# Side-chain changes in a minibinder against a Microbulbifer monooxygenase

Let's begin with a phenylalanine. It sits on a helix of our target, the antibiotic biosynthesis monooxygenase from Microbulbifer, in a site that mixes oily side chains with acidic ones. Facing it is a 64-residue minibinder, which approaches with its first and fourth helices. Every structure and binding outcome here comes from computation, and none is measured.

Here is the target: MNHNLFIIARISPKAEFFEQAKQAILSIVPNTLKEEGCLQFAVHEDGECLFLYEEWRSQEDLDKHYAMPYIAPIFEAYQEWLKEPVEINKLERLA

And here is our starting binder: SPEETVMRAIRAIAFFYGMTAEQLLRVLDPEAQALKQRMLEEGYTEESEQEFRYLLFKRARENN

Co-folded model of the target and the binder:
Amino acid sequence: MNHNLFIIARISPKAEFFEQAKQAILSIVPNTLKEEGCLQFAVHEDGECLFLYEEWRSQEDLDKHYAMPYIAPIFEAYQEWLKEPVEINKLERLA
Amino acid sequence: SPEETVMRAIRAIAFFYGMTAEQLLRVLDPEAQALKQRMLEEGYTEESEQEFRYLLFKRARENN
């Protein structure tokens, strides 16, 4: 019935780069929400990590999102900013 | 340089999926390898870089 892709991505910046990582993610939200395949893109934080709750029409659309030119600089910066790789949890909607 | 630009993309995408750049290079499919080689030989456009990154993200996810 529901074939959309739901994920939560947890981004774990080094403490000294947390604000930079947060602002970089916030900066791409408007363009992300304009992508045809993006149905939801919500950014949360708990003071240590950033949490992106996302809904996409398909995995292909998410892969295309990652490839967008405005995303590329963020992925390159992650190597310096993050203390570990991004954790992606694929979810199934129950309610 | 074209080589440096290609390797920067590979390192960034490999990091995202918790892989080394060497691991990602070893699993590139023929389409990604051909596009990489063309970009190294002829230079690249924003469109070809985006296509290469898409192929890399897809392939890394499939081998993660």

Each round makes one change to the current lead, the best binder so far, and only an improvement carries forward.

## Round 1: R8Y

Binder R8, on helix 1, forms a salt bridge with target E76. Now, when it comes to R8Y, predicted binding gets worse. Tyrosine only grazes E76, so the loss probably reflects the missing charge pair.

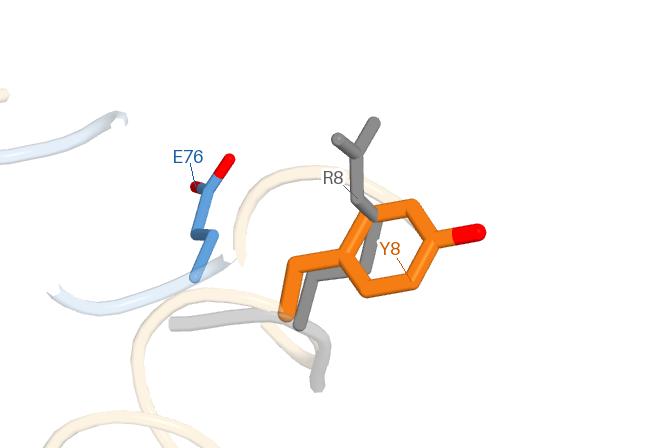
R8Y beside target E76, with the old side chain gray, the new one orange and the target residue blue. In every panel, a dashed line is a polar contact in that particular model; the discussion ignores those that don't recur across predictions.

## Round 2: F57D

On helix 4, binder F57 rests against target Y66, A67 and F75, our opening phenylalanine. Benchmarked against the current lead, F57D ranks far lower for predicted binding. No reliable bound arrangement emerges, perhaps because burying a charge near acidic target D63 is costly.

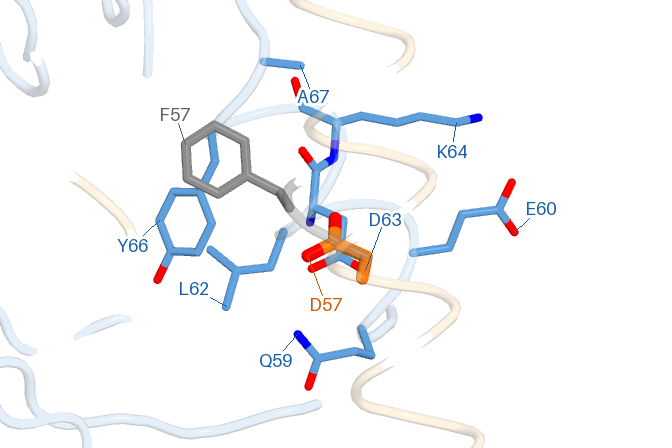
F57D laid onto the earlier pose, near target D63, Y66 and A67.

## Round 3: A12V

Binder A12, on helix 1, nestles against target F75 and E76. With valine there, the design is predicted to underperform the current lead. Valine keeps both neighbors, and binder R53 gains a hydrogen bond to the backbone of target A67, but binder F15 loses target L82. The extra bulk may shift the helix.

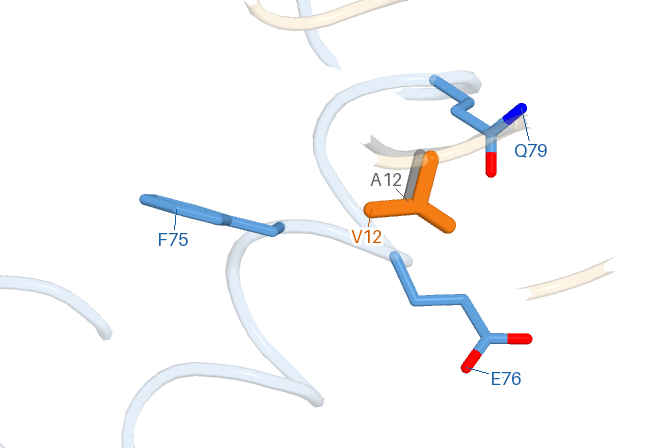
A12V with target F75, E76 and Q79.

## Round 4: F57N

We return to binder F57, lying against target Y66, A67 and F75. According to the prediction, F57N makes the binder better at holding the target, and this becomes the current lead. Asparagine keeps only Y66, while binder I13 now reaches target F75. A smaller, neutral residue plausibly lets the helices settle.

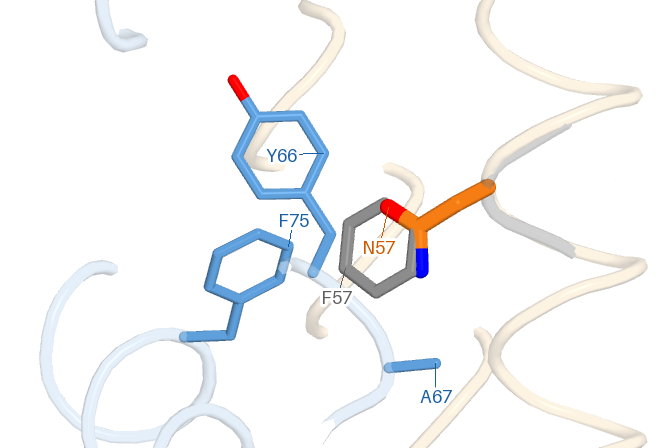
F57N with target Y66, A67 and F75.

## Round 5: R53D

Binder R53, on helix 4, lies along target A67 and A72 and pairs with E76. Owing to R53D, the modelled complex weakens sharply. The binder cannot be placed with confidence; aspartate likely lacks the reach and repels E76.

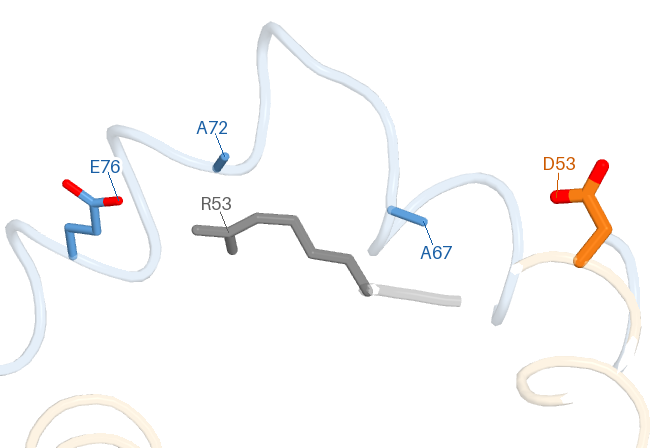
R53D laid onto the earlier pose, with target A67, A72 and E76.

## Round 6: Y17E

Binder Y17, on helix 1, just brushes target Y66. Basically, Y17E pushes predicted binding steeply downward. Glutamate finds no lasting partner, and binder F16 loses target Y78. So light a contact hardly explains this, though tyrosine may help brace the binder's hydrophobic face.

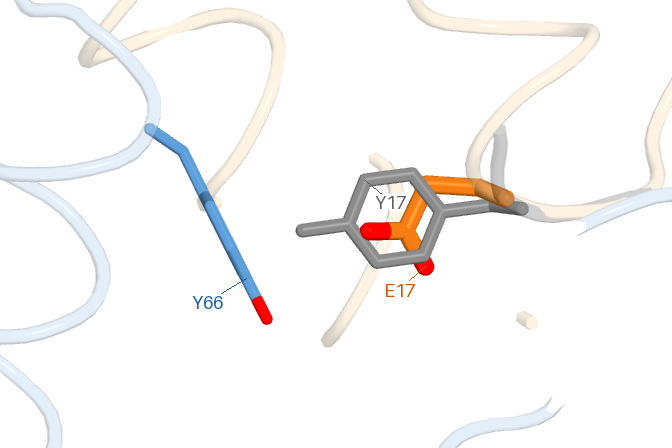
Y17E beside target Y66.

## Round 7: Q50R

Binder Q50, on helix 4, touches target A67 and the loop residue P69. When it comes to Q50R, predicted binding gets much worse. Arginine keeps A67 but trades P69 for M68, suggesting that a long, charged side chain fits this corner poorly.

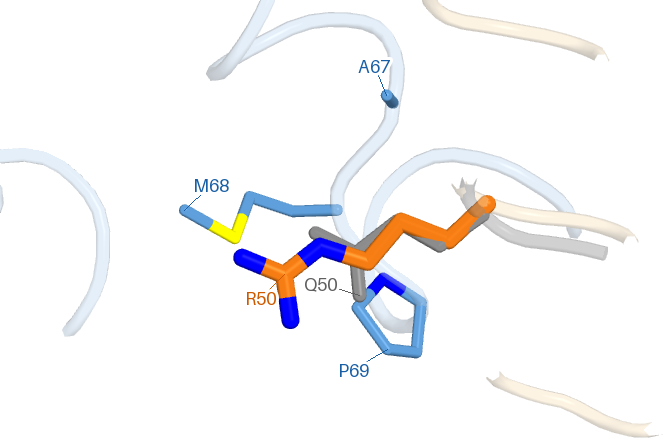
Q50R with target A67, M68 and P69.

## Round 8: Y54R

Binder Y54, on helix 4, covers target E60, D63 and K64. Against the current lead, Y54R ranks far lower in computed binding. Its placement is uncertain. Despite the nearby acids, this spot may favor nonpolar packing, and K64 could repel arginine.

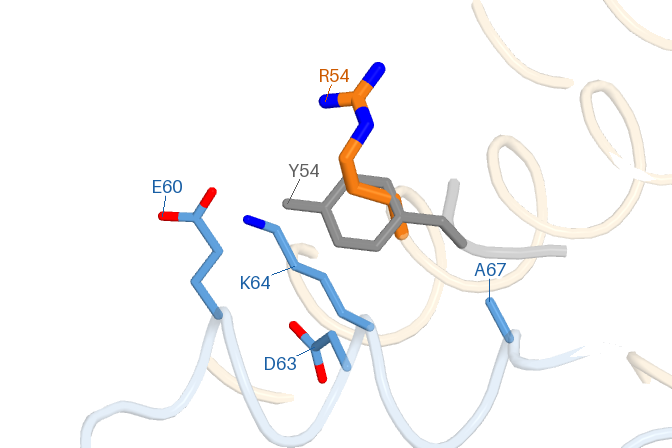
Y54R laid onto the earlier pose, with target E60, D63, K64 and A67.

## Round 9: Y54W

Take that same tyrosine over target E60, D63 and K64, and make it tryptophan. In the prediction, this underperforms the current lead by a wide margin. Tryptophan merely skims E60; its double ring is probably too bulky to fit.

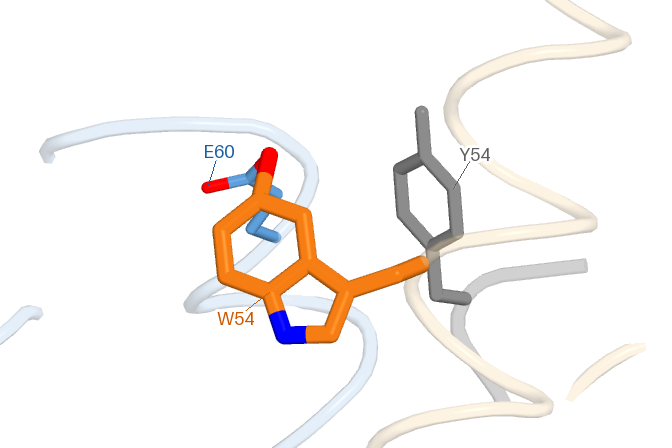
Y54W near target E60, with the old binder laid onto the new pose.

## Round 10: R61E

Binder R61, on helix 4, leans on target Q59 and forms a salt bridge with D63. According to the prediction, R61E makes the binder far worse at holding the target. We get no dependable pose, presumably because attraction to D63 turns into repulsion.

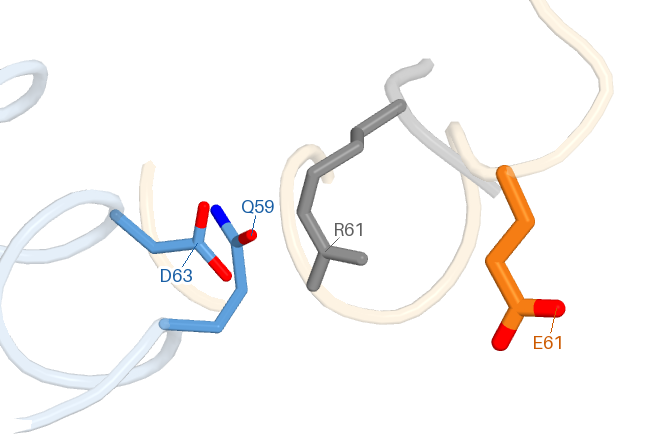
R61E laid onto the earlier pose, with target Q59 and D63.

## Round 11: R59L

Binder R59, also on helix 4, has no consistent contact with the target. Owing to R59L, the modelled complex strengthens, so the current lead now carries F57N and R59L. Leucine has no regular partner either, so contacts don't explain the gain. It might stabilize the binder itself.

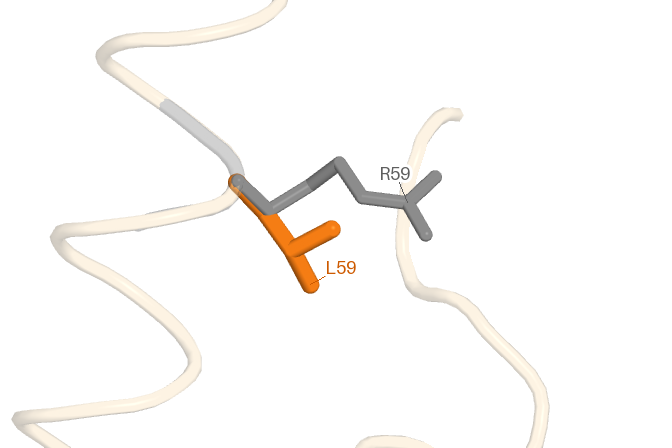
R59L, with no target residue close enough to draw.

## Round 12: R53K

Back to binder R53, with its packing against target A67 and A72 and its bridge to E76. Basically, R53K pushes expected binding far downward. Lysine retains only A67, and binder F16 loses target Y78. Positive charge alone seems insufficient; arginine's reach and broad hydrogen-bonding tip probably matter.

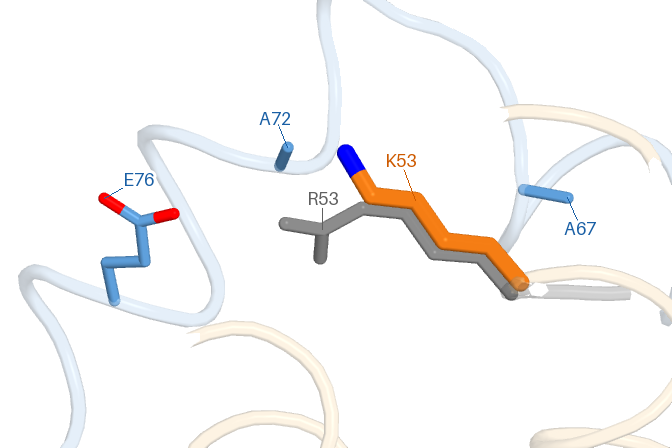
R53K with target A67, A72 and E76.

## Round 13: K58L

Binder K58, on helix 4, lightly touches target D63. Now, with K58L, predicted binding stays about where it was, and we keep lysine. Leucine also grazes D63, while binder F16 loses target I88. The charge here apparently contributes little.

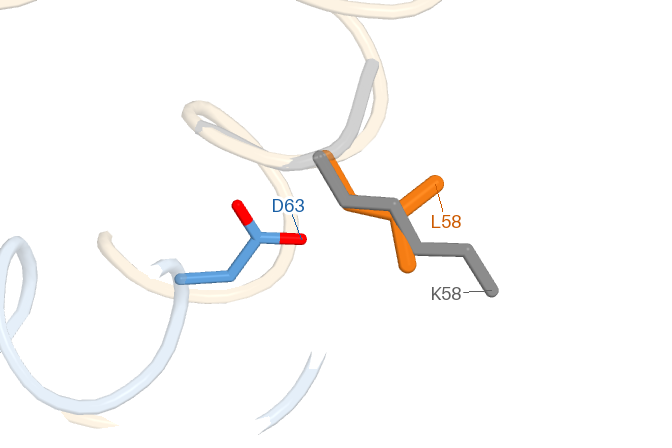
K58L beside target D63.

## Round 14: A12L

Next, leucine replaces binder A12, the alanine against target F75 and E76. Benchmarked against the current lead, this variant ranks far lower for predicted binding. No trustworthy pose appears. Taken with valine, that suggests a tight space where more bulk costs more.

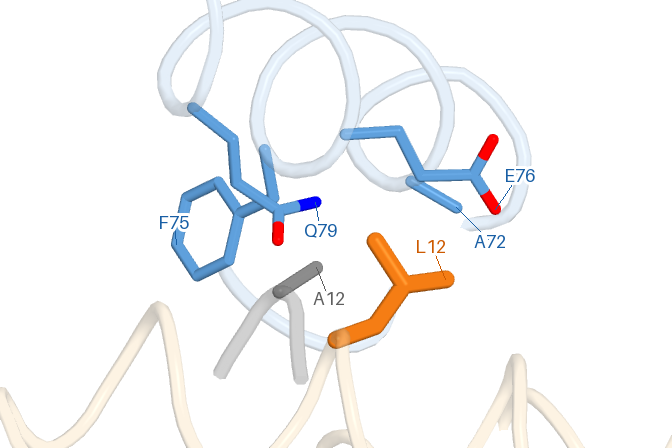
A12L laid onto the earlier pose, with target A72, F75, E76 and Q79.

## Round 15: R11S

Binder R11, on helix 1, makes glancing contact with target Q79. In predicted standing, R11S roughly matches the current lead, so arginine stays. Serine still brushes Q79, and binder F16 loses target I88. This position looks peripheral.

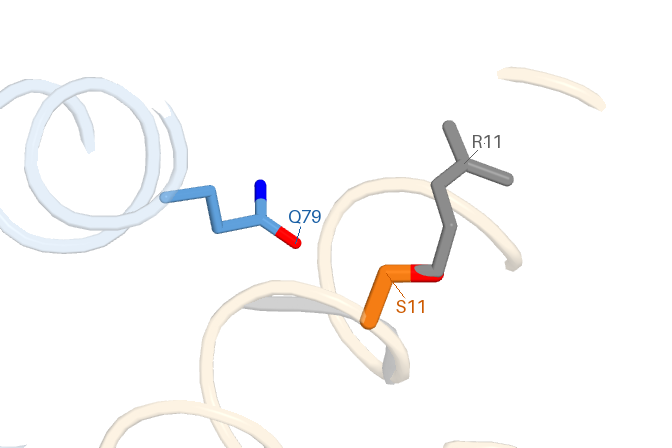
R11S beside target Q79.

## Round 16: N57V

Binder N57, carried since round 4, rests on target Y66. According to the prediction, N57V makes the binder better at holding the target, and it joins R59L in the current lead. Valine touches both D63 and Y66. Binder R53 gains a hydrogen bond to the backbone of target A67, and binder K58 settles against D63, although binder I13 loses target F75. A compact, nonpolar residue likely seats helix 4 more snugly.

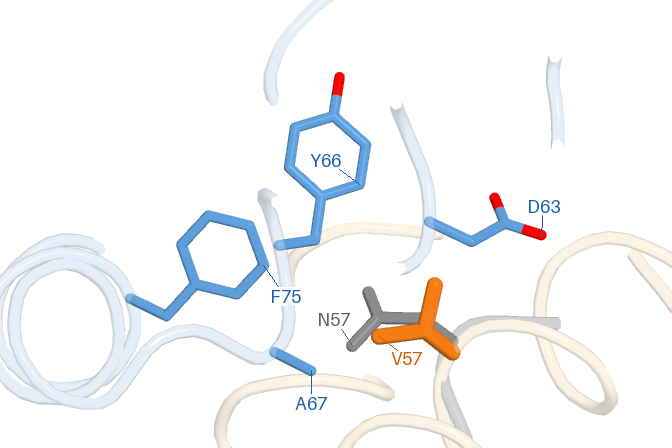
N57V with target D63, Y66, A67 and F75.

## Round 17: Y54L

Binder Y54 now lies against target D63 and K64. With Y54L, the modelled complex stays about as strong as before, and tyrosine remains. Leucine keeps both contacts and adds target A67, so a moderately sized, uncharged side chain seems sufficient.

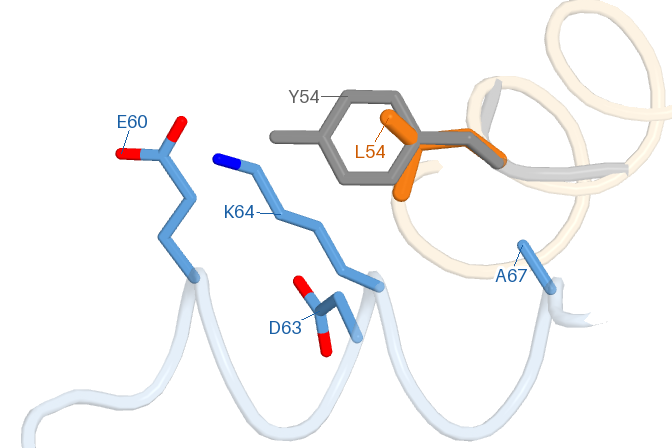
Y54L with target E60, D63, K64 and A67.

## The overall best: F57V and R59L

Our best design differs from the start by F57V, reached through asparagine, and R59L. It ranks far above the start for predicted binding, and its interface is modelled with confidence.

Here is its sequence: SPEETVMRAIRAIAFFYGMTAEQLLRVLDPEAQALKQRMLEEGYTEESEQEFRYLLVKLARENN

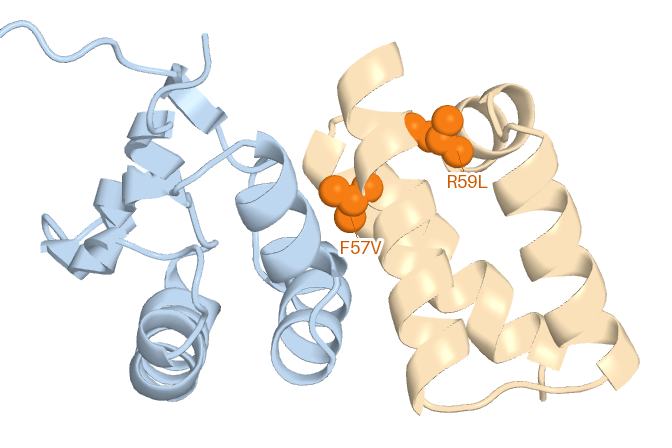
The whole final complex, with the target pale blue, the binder pale orange, and the F57V and R59L side chains as orange spheres.

## What this target wants

So what do the predictions favor? On binder helix 1, F15 covers target Y78, Q79, L82 and P85, while F16 covers Y66, F75, Y78, V86 and I88. Neither ring is varied here, so we infer their importance from contacts alone. Around them, the predictions favor a tiny alanine at binder position 12, arginine at 8 to pair with target E76, and tyrosine over glutamate at 17.

On helix 4, they favor arginine at 53, which in the best design lies along target A67 and A72 and hydrogen-bonds to the A67 backbone, and arginine at 61 to pair with target D63. Position 57 does best with something compact and uncharged, valine ahead of asparagine. Position 54 takes tyrosine or leucine, and position 50 prefers glutamine to arginine. Positions 11 and 58 tolerate the changes tried, and leucine is favored at 59, away from the interface.

What should we avoid? The predictions go against acids at binder positions 17, 53, 57 and 61, extra bulk at 12, arginine or tryptophan at 54, and even the seemingly conservative lysine at 53.